Engineer: The target is an HTH asnC-type domain-containing protein from Actinomycetes: MENGRLANTELADLVGLSPSPCLRRVRQLESSGVITGYHAAADPTAIGRGFHVLLHVEMAAQDKGTIEAFEAAVTELDEVVHCLRLFGQPDYLLWVAVPDLQTYERFYMAELTGLPGVARTNSQFTMKTIKSTPGLPIPSP

The starting binder is a nanobody: QVQLQESGGGLVQPGGSLRLSCAASGTDLKDYGGGWYRQAPGKERELVASIRASGKTYYAESVEGRFTISRDNVKNTLYLQMNSLKPEDTAMYYCRDNFHDSWGQGTQVTVSS

The two are predicted to dock like this:
Amino acid sequence: MENGRLANTELADLVGLSPSPCLRRVRQLESSGVITGYHAAADPTAIGRGFHVLLHVEMAAQDKGTIEAFEAAVTELDEVVHCLRLFGQPDYLLWVAVPDLQTYERFYMAELTGLPGVARTNSQFTMKTIKSTPGLPIPSP
Amino acid sequence: QVQLQESGGGLVQPGGSLRLSCAASGTDLKDYGGGWYRQAPGKERELVASIRASGKTYYAESVEGRFTISRDNVKNTLYLQMNSLKPEDTAMYYCRDNFHDSWGQGTQVTVSS
């Protein structure tokens, strides 16, 4: 069972604070917007997202309407976990997470080849994930 | 390897109609779908309409309701039915499939009084 949230007493024990000061500190961070929310981290393989592909996309047209259509279509694809529009080339970089290569091939042919305005794609398959950070680390003073 | 041949362009009066055709070889429009693009003098090429392998369609806002994309999988041919044509539709029209990086030579559509 994932534990994305600790009881105040458990958090206070972990950081060496009494429960009341810890709760006040957490609430201050939330009200200031430093903490924007909470989420659990899941094993990508266990949720069927263990096979990662970096898809480079070059567009056949660069007009505003085509760009907006492409971006709207990509946003609807759950398998695309990140999509970046880049200066220079390629025009976009998509991070696709699926269970395996066979599933990627089906997804690619069914959904990615049909995206509006695409001229060319290049799929880079991930050999191994060396470092993965679920959130941005808090800098040390 | 992929060859695309556009036809059906011409000169037409505002409010008129044209049907563009794109004969494809070296690709299979049933599996990849295709799209129509246009480029007017001094403007960037823009997507006009596309059809996915599934049959889902997209239309640019400027042509929706007036243009219809279709395909004939037996003839391996992509079509664009253009109705209610306006002077703003004047451009060179190009087809391609949605997979290969290949363009046809285009067909000119001119809408003028």

How does it sit?

Analyst: These structures and binding effects are a prediction model's presumably reasonable guesses, and none is measured. Numbering runs sequentially along each chain, without an antibody scheme.

In CDR1, Y32 rests on the target's M109. In CDR2, R52 forms a salt bridge with target E111, and Y58 meets target A69. In CDR3, R96 hydrogen-bonds to the backbone of target A119, F99 lies against target Y108 and T113, and D101 pairs with target R120. Framework residues Y37, L47 and W103 cover a patch around the target's A60, T66 and P116.

Engineer: What does the first trial, G34M in CDR1, do?

Analyst: G34 has no lasting target contact. With the swap, the nanobody is predicted to bind more tightly, and this becomes the working design. M34 makes no steady contact either, but binder G33 and A53 gain backbone hydrogen bonds to target T113 and A110, respectively. Methionine may support the loops from within.

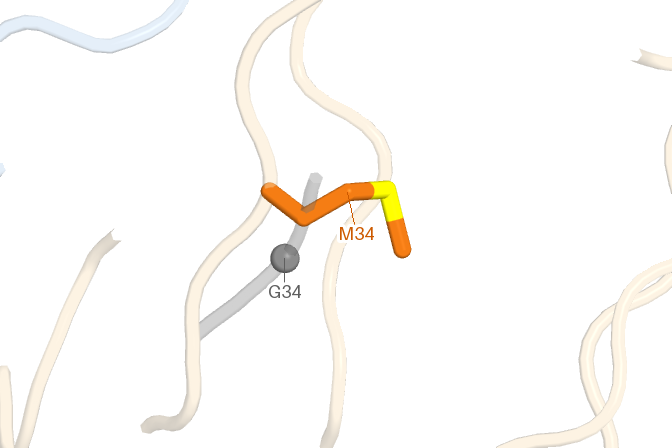
G34M, with the old residue gray and the new orange; target residues, blue in close-ups, are too distant to appear here. Dashes in these pictures mark polar contacts in a single prediction; the text goes by what most predictions agree on, which may be fewer bonds.

Engineer: And D31K+Y32W, in the same loop?

Analyst: D31 grazes the target's M109, while Y32 leans on it. Predicted binding is weaker, so neither swap stays. Both new residues keep those contacts, and binder S54 gains packing against target A110, so the contacts don't explain the decline.

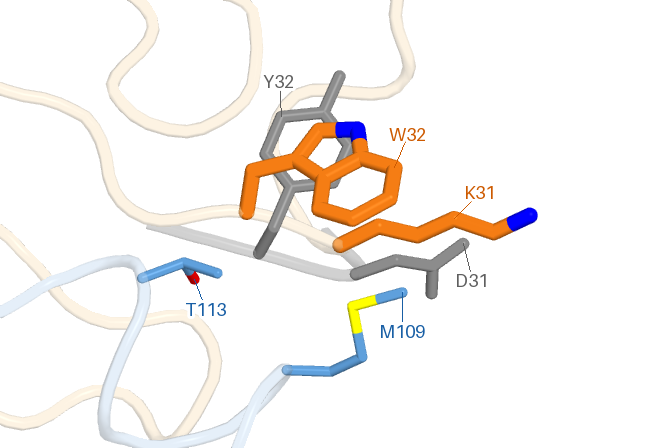
D31K+Y32W beside target M109 and T113.

Engineer: What about L29I+G33A+R52M+A53P?

Analyst: L29 has no steady contact, G33 and A53 bond through their backbones to target T113 and A110, and R52 pairs with target E111. This variant is predicted to bind far more weakly and is dropped. No reliable bound arrangement emerges. Methionine lacks arginine's charge and proline lacks a backbone NH, either of which could matter, but no swap is isolated.

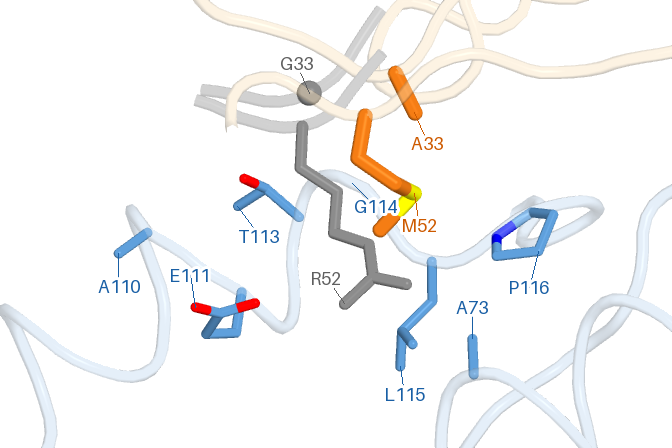
R52M and G33A near target A110, E111, T113 and G114.

Engineer: How does S50H fare?

Analyst: S50, in CDR2, brushes the target's G114 and P116. Much weaker binding is predicted, so serine stays. The nanobody's placement becomes uncertain, perhaps because a rigid ring fits poorly so near the target's backbone.

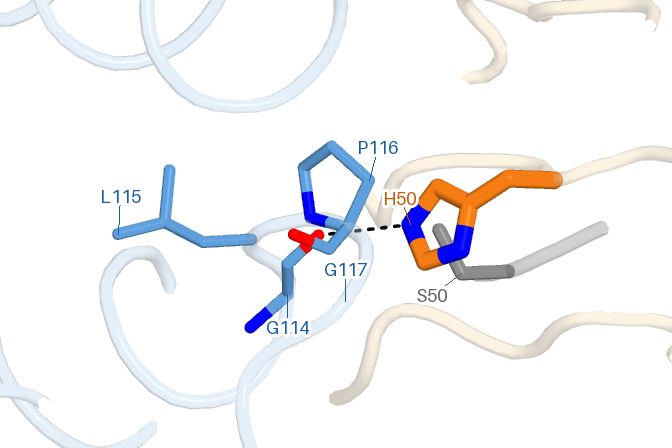
S50H facing target G114 through G117.

Engineer: And R52M+A53I+F99Y+D101E?

Analyst: R52 and D101 form salt bridges with target E111 and R120. A53 meets target A110, and F99 covers target Y108, M109 and T113. The combination is expected to bind far more weakly and is discarded. It has no dependable pose. Losing R52's charge is a plausible cause, though the other swaps may contribute.

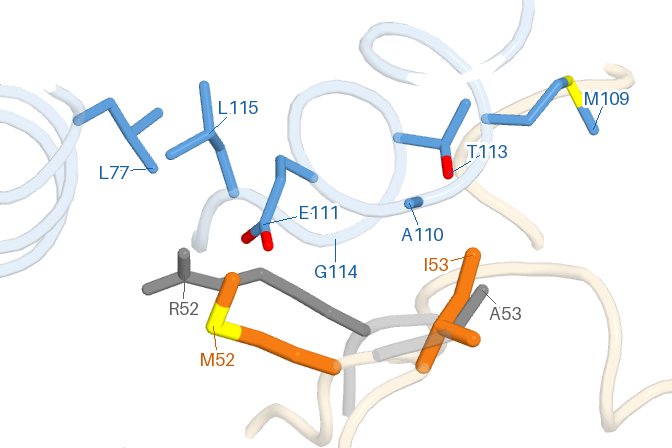
R52M and A53I near target M109, A110 and E111.

Engineer: What happens with S54W in CDR2?

Analyst: S54 bonds backbone to backbone with target A110 and also hydrogen-bonds to target E111. Tryptophan makes predicted binding far weaker, leaving the working design unchanged. No convincing complex forms in the model. This spot against the target's helix probably suits a small polar side chain.

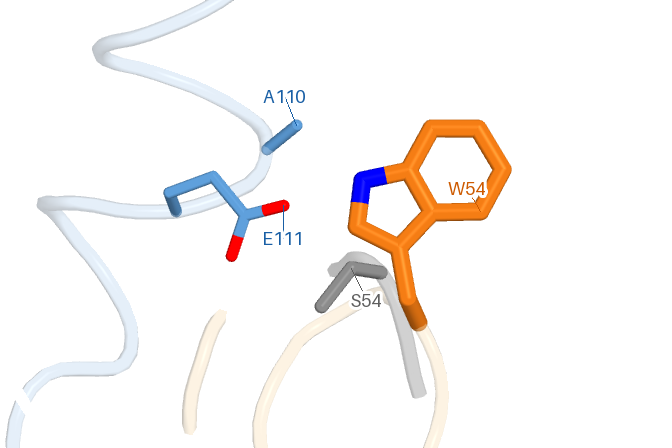
S54W beside target A110 and E111.

Engineer: What about T57I+D101E?

Analyst: T57, in CDR2, has no stable contact, while D101 pairs with the target's R120. The result is predicted to bind more tightly, and both swaps carry forward. I57 gains no steady contact, and E101 keeps the salt bridge. Glutamate's longer reach might improve that pairing, or isoleucine might stabilize the nanobody locally; the credit can't be divided.

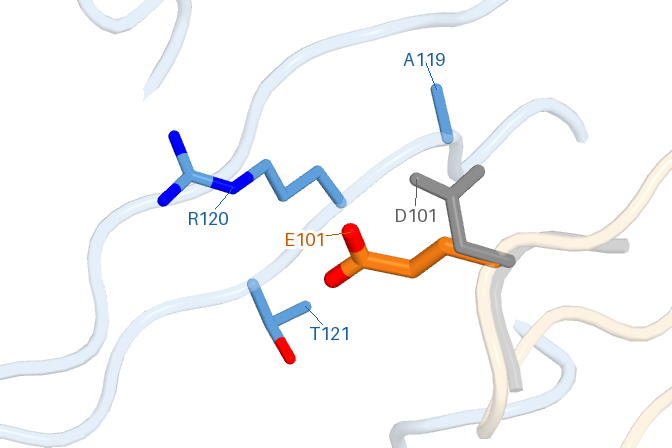
D101E near target A119, R120 and T121.

Engineer: How about D28T+L29V+G33A+Y58F?

Analyst: D28 and L29 in CDR1 lack steady contacts, G33 bonds to target T113, and Y58 lies on target A69 and P116. Tighter binding is predicted, so all four join the working design.

F58 keeps the same nonpolar partners, which suit a ring without a hydroxyl. A33 loses the hydrogen bond and only skims target T113 and G114. Meanwhile, binder S54 gains a hydrogen bond to target A110's backbone, and binder R96 and N98 bond to target V118's backbone. The interface may settle better, though no single swap can be credited.

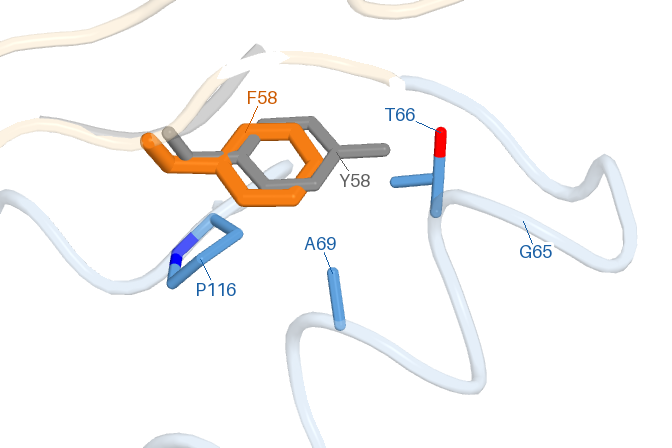
Y58F beside target T66, A69 and P116.

Engineer: What does R96L do in CDR3?

Analyst: R96 hydrogen-bonds to the backbone of target V118 and A119 and rests against the latter. The leucine variant is predicted to bind far more weakly and is set aside. It cannot be placed reliably, plausibly because leucine's side chain offers no hydrogen bonds.

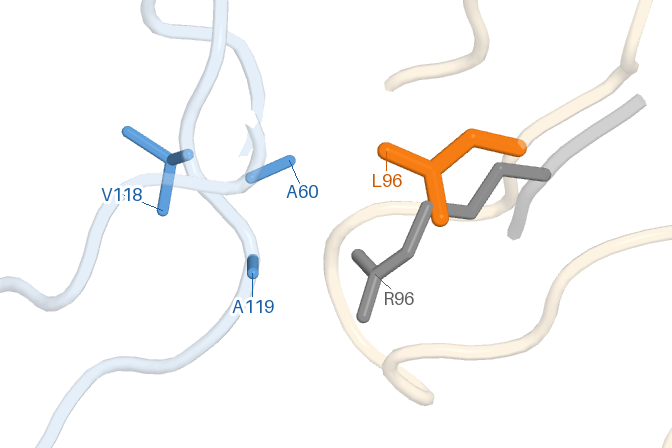
R96L near target A60, V118 and A119.

Engineer: And R96Q?

Analyst: The swap replaces the same backbone-binding arginine. Predicted binding is again far weaker, so R96 remains. The pose is uncertain here too. Glutamine can donate hydrogen bonds, which suggests that arginine's reach or charge matters beyond polarity alone.

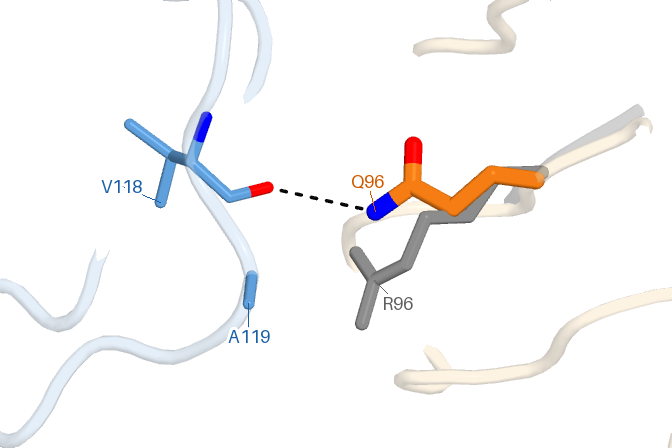
R96Q beside target V118 and A119.

Engineer: What about S50Q?

Analyst: S50 still lightly touches target G114 and P116. The variant is predicted to bind about as tightly, and the working design keeps serine. Q50 adds hydrogen bonds to the backbone of target G114 and L115. Its flexible chain may fit where histidine's ring doesn't, with the cost of burying an amide offsetting the new bonds.

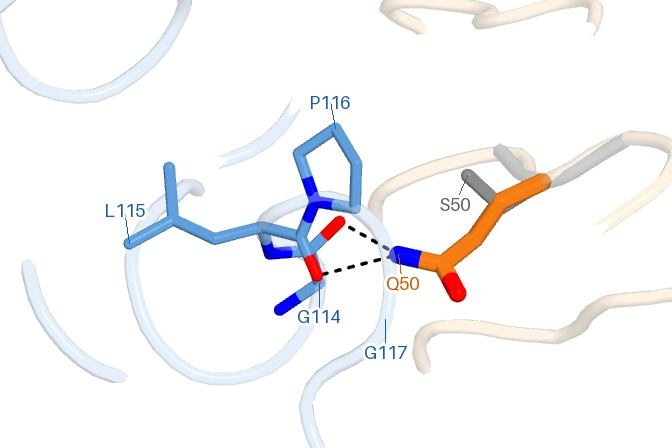
S50Q facing target G114, L115 and P116.

Engineer: How does D31Y+R52H+S54R+F58V fare?

Analyst: D31 now has no regular contact. R52 and S54 engage the target's helix around A110 and E111, and F58 covers target A69 and P116. Computed binding is much weaker, and nothing is kept. Without a trustworthy pose, a lost salt bridge, crowding at binder position 54 and reduced packing all remain possible causes.

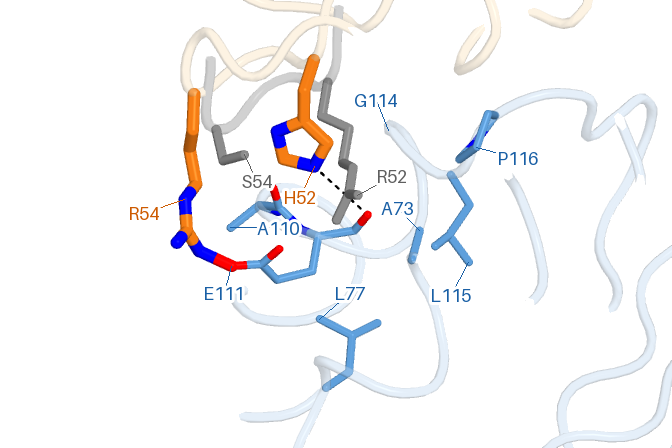
R52H and S54R near target A110, E111 and G114.

Engineer: And S54T+E101D?

Analyst: S54 bonds to target A110 and E111, while E101 pairs with target R120. This version is predicted to bind far more weakly and is dropped. Its placement is unresolved. Earlier designs dock with D101, so suspicion falls on threonine's extra methyl group, though this trial doesn't isolate it.

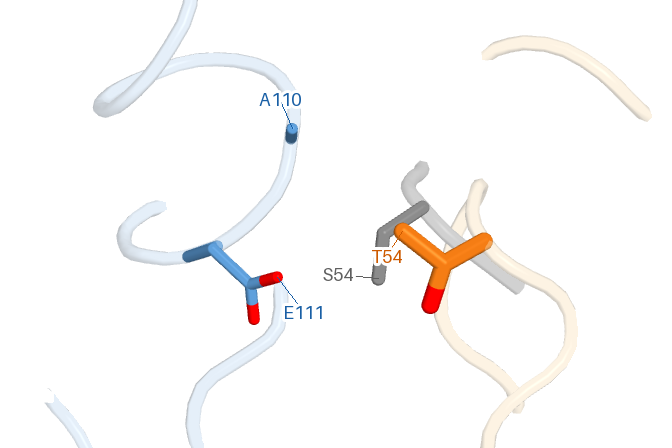
S54T beside target A110 and E111.

Engineer: What happens with S50A+A53Q?

Analyst: S50 skims target G114 and P116, and A53 sits against target A110. The prediction is much weaker binding, so neither swap stays. A50 has no steady contact, while Q53 hydrogen-bonds to target T113 and the backbone of target M109. However, binder S54 loses its bonds to target A110, and binder R52 trades packing on target E111 for a bond to target G114's backbone. The larger glutamine may push CDR2 out of position, although S50A could contribute.

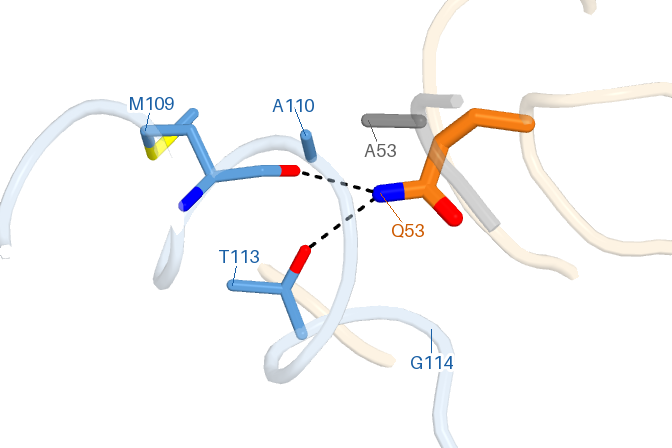
A53Q near target M109, A110 and T113.

Engineer: What about F58S+R96S?

Analyst: F58 covers target A69 and P116, and R96 holds the target's backbone at V118 and A119. With both serines, the nanobody is expected to bind far more weakly, so the working design stands. No clear docking emerges. Losing R96 could suffice, judging by its other swaps, so F58's share is unknown.

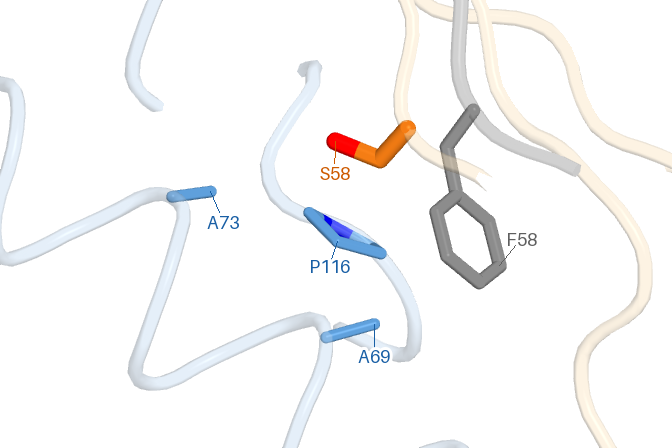
F58S near target A69, A73 and P116.

Engineer: Which design is best overall?

Analyst: It carries D28T+L29V+G33A+G34M+T57I+Y58F+D101E and is predicted to bind far more tightly than the start, with a confidently modelled interface. Its sequence is: QVQLQESGGGLVQPGGSLRLSCAASGTTVKDYAMGWYRQAPGKERELVASIRASGKIFYAESVEGRFTISRDNVKNTLYLQMNSLKPEDTAMYYCRDNFHESWGQGTQVTVSS

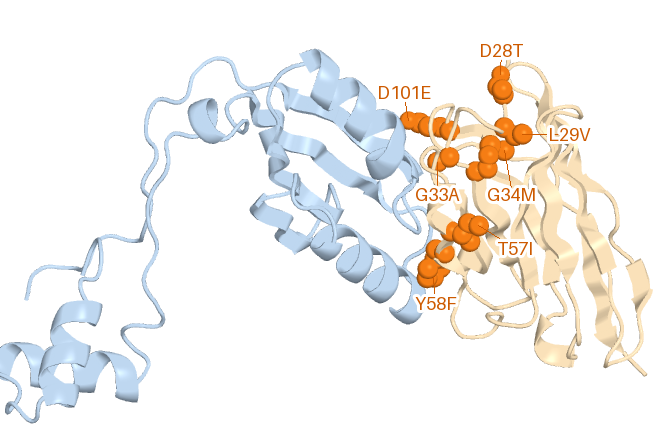
The final complex, with the target pale blue, the binder pale orange and changed side chains as orange spheres.

Engineer: What does this target want from a binder?

Analyst: The predictions favor arginine at binder position 96, reaching the target's backbone at V118 and A119, and a small serine at binder position 54, against target A110 and E111. The favored design also matches charges: R52 and K56 pair with target E111, and E101 with target R120. Its aromatic Y32, F58 and F99 cover the target's M109, A69, P116 and Y108, while binder M34 seems to help indirectly.

The predictions argue against replacing R96, or placing histidine at binder position 50 or tryptophan at 54. Less directly, combined swaps warn against removing R52's charge or enlarging A53. Extra hydrogen bonds alone don't assure tighter predicted binding, especially when existing ones are lost.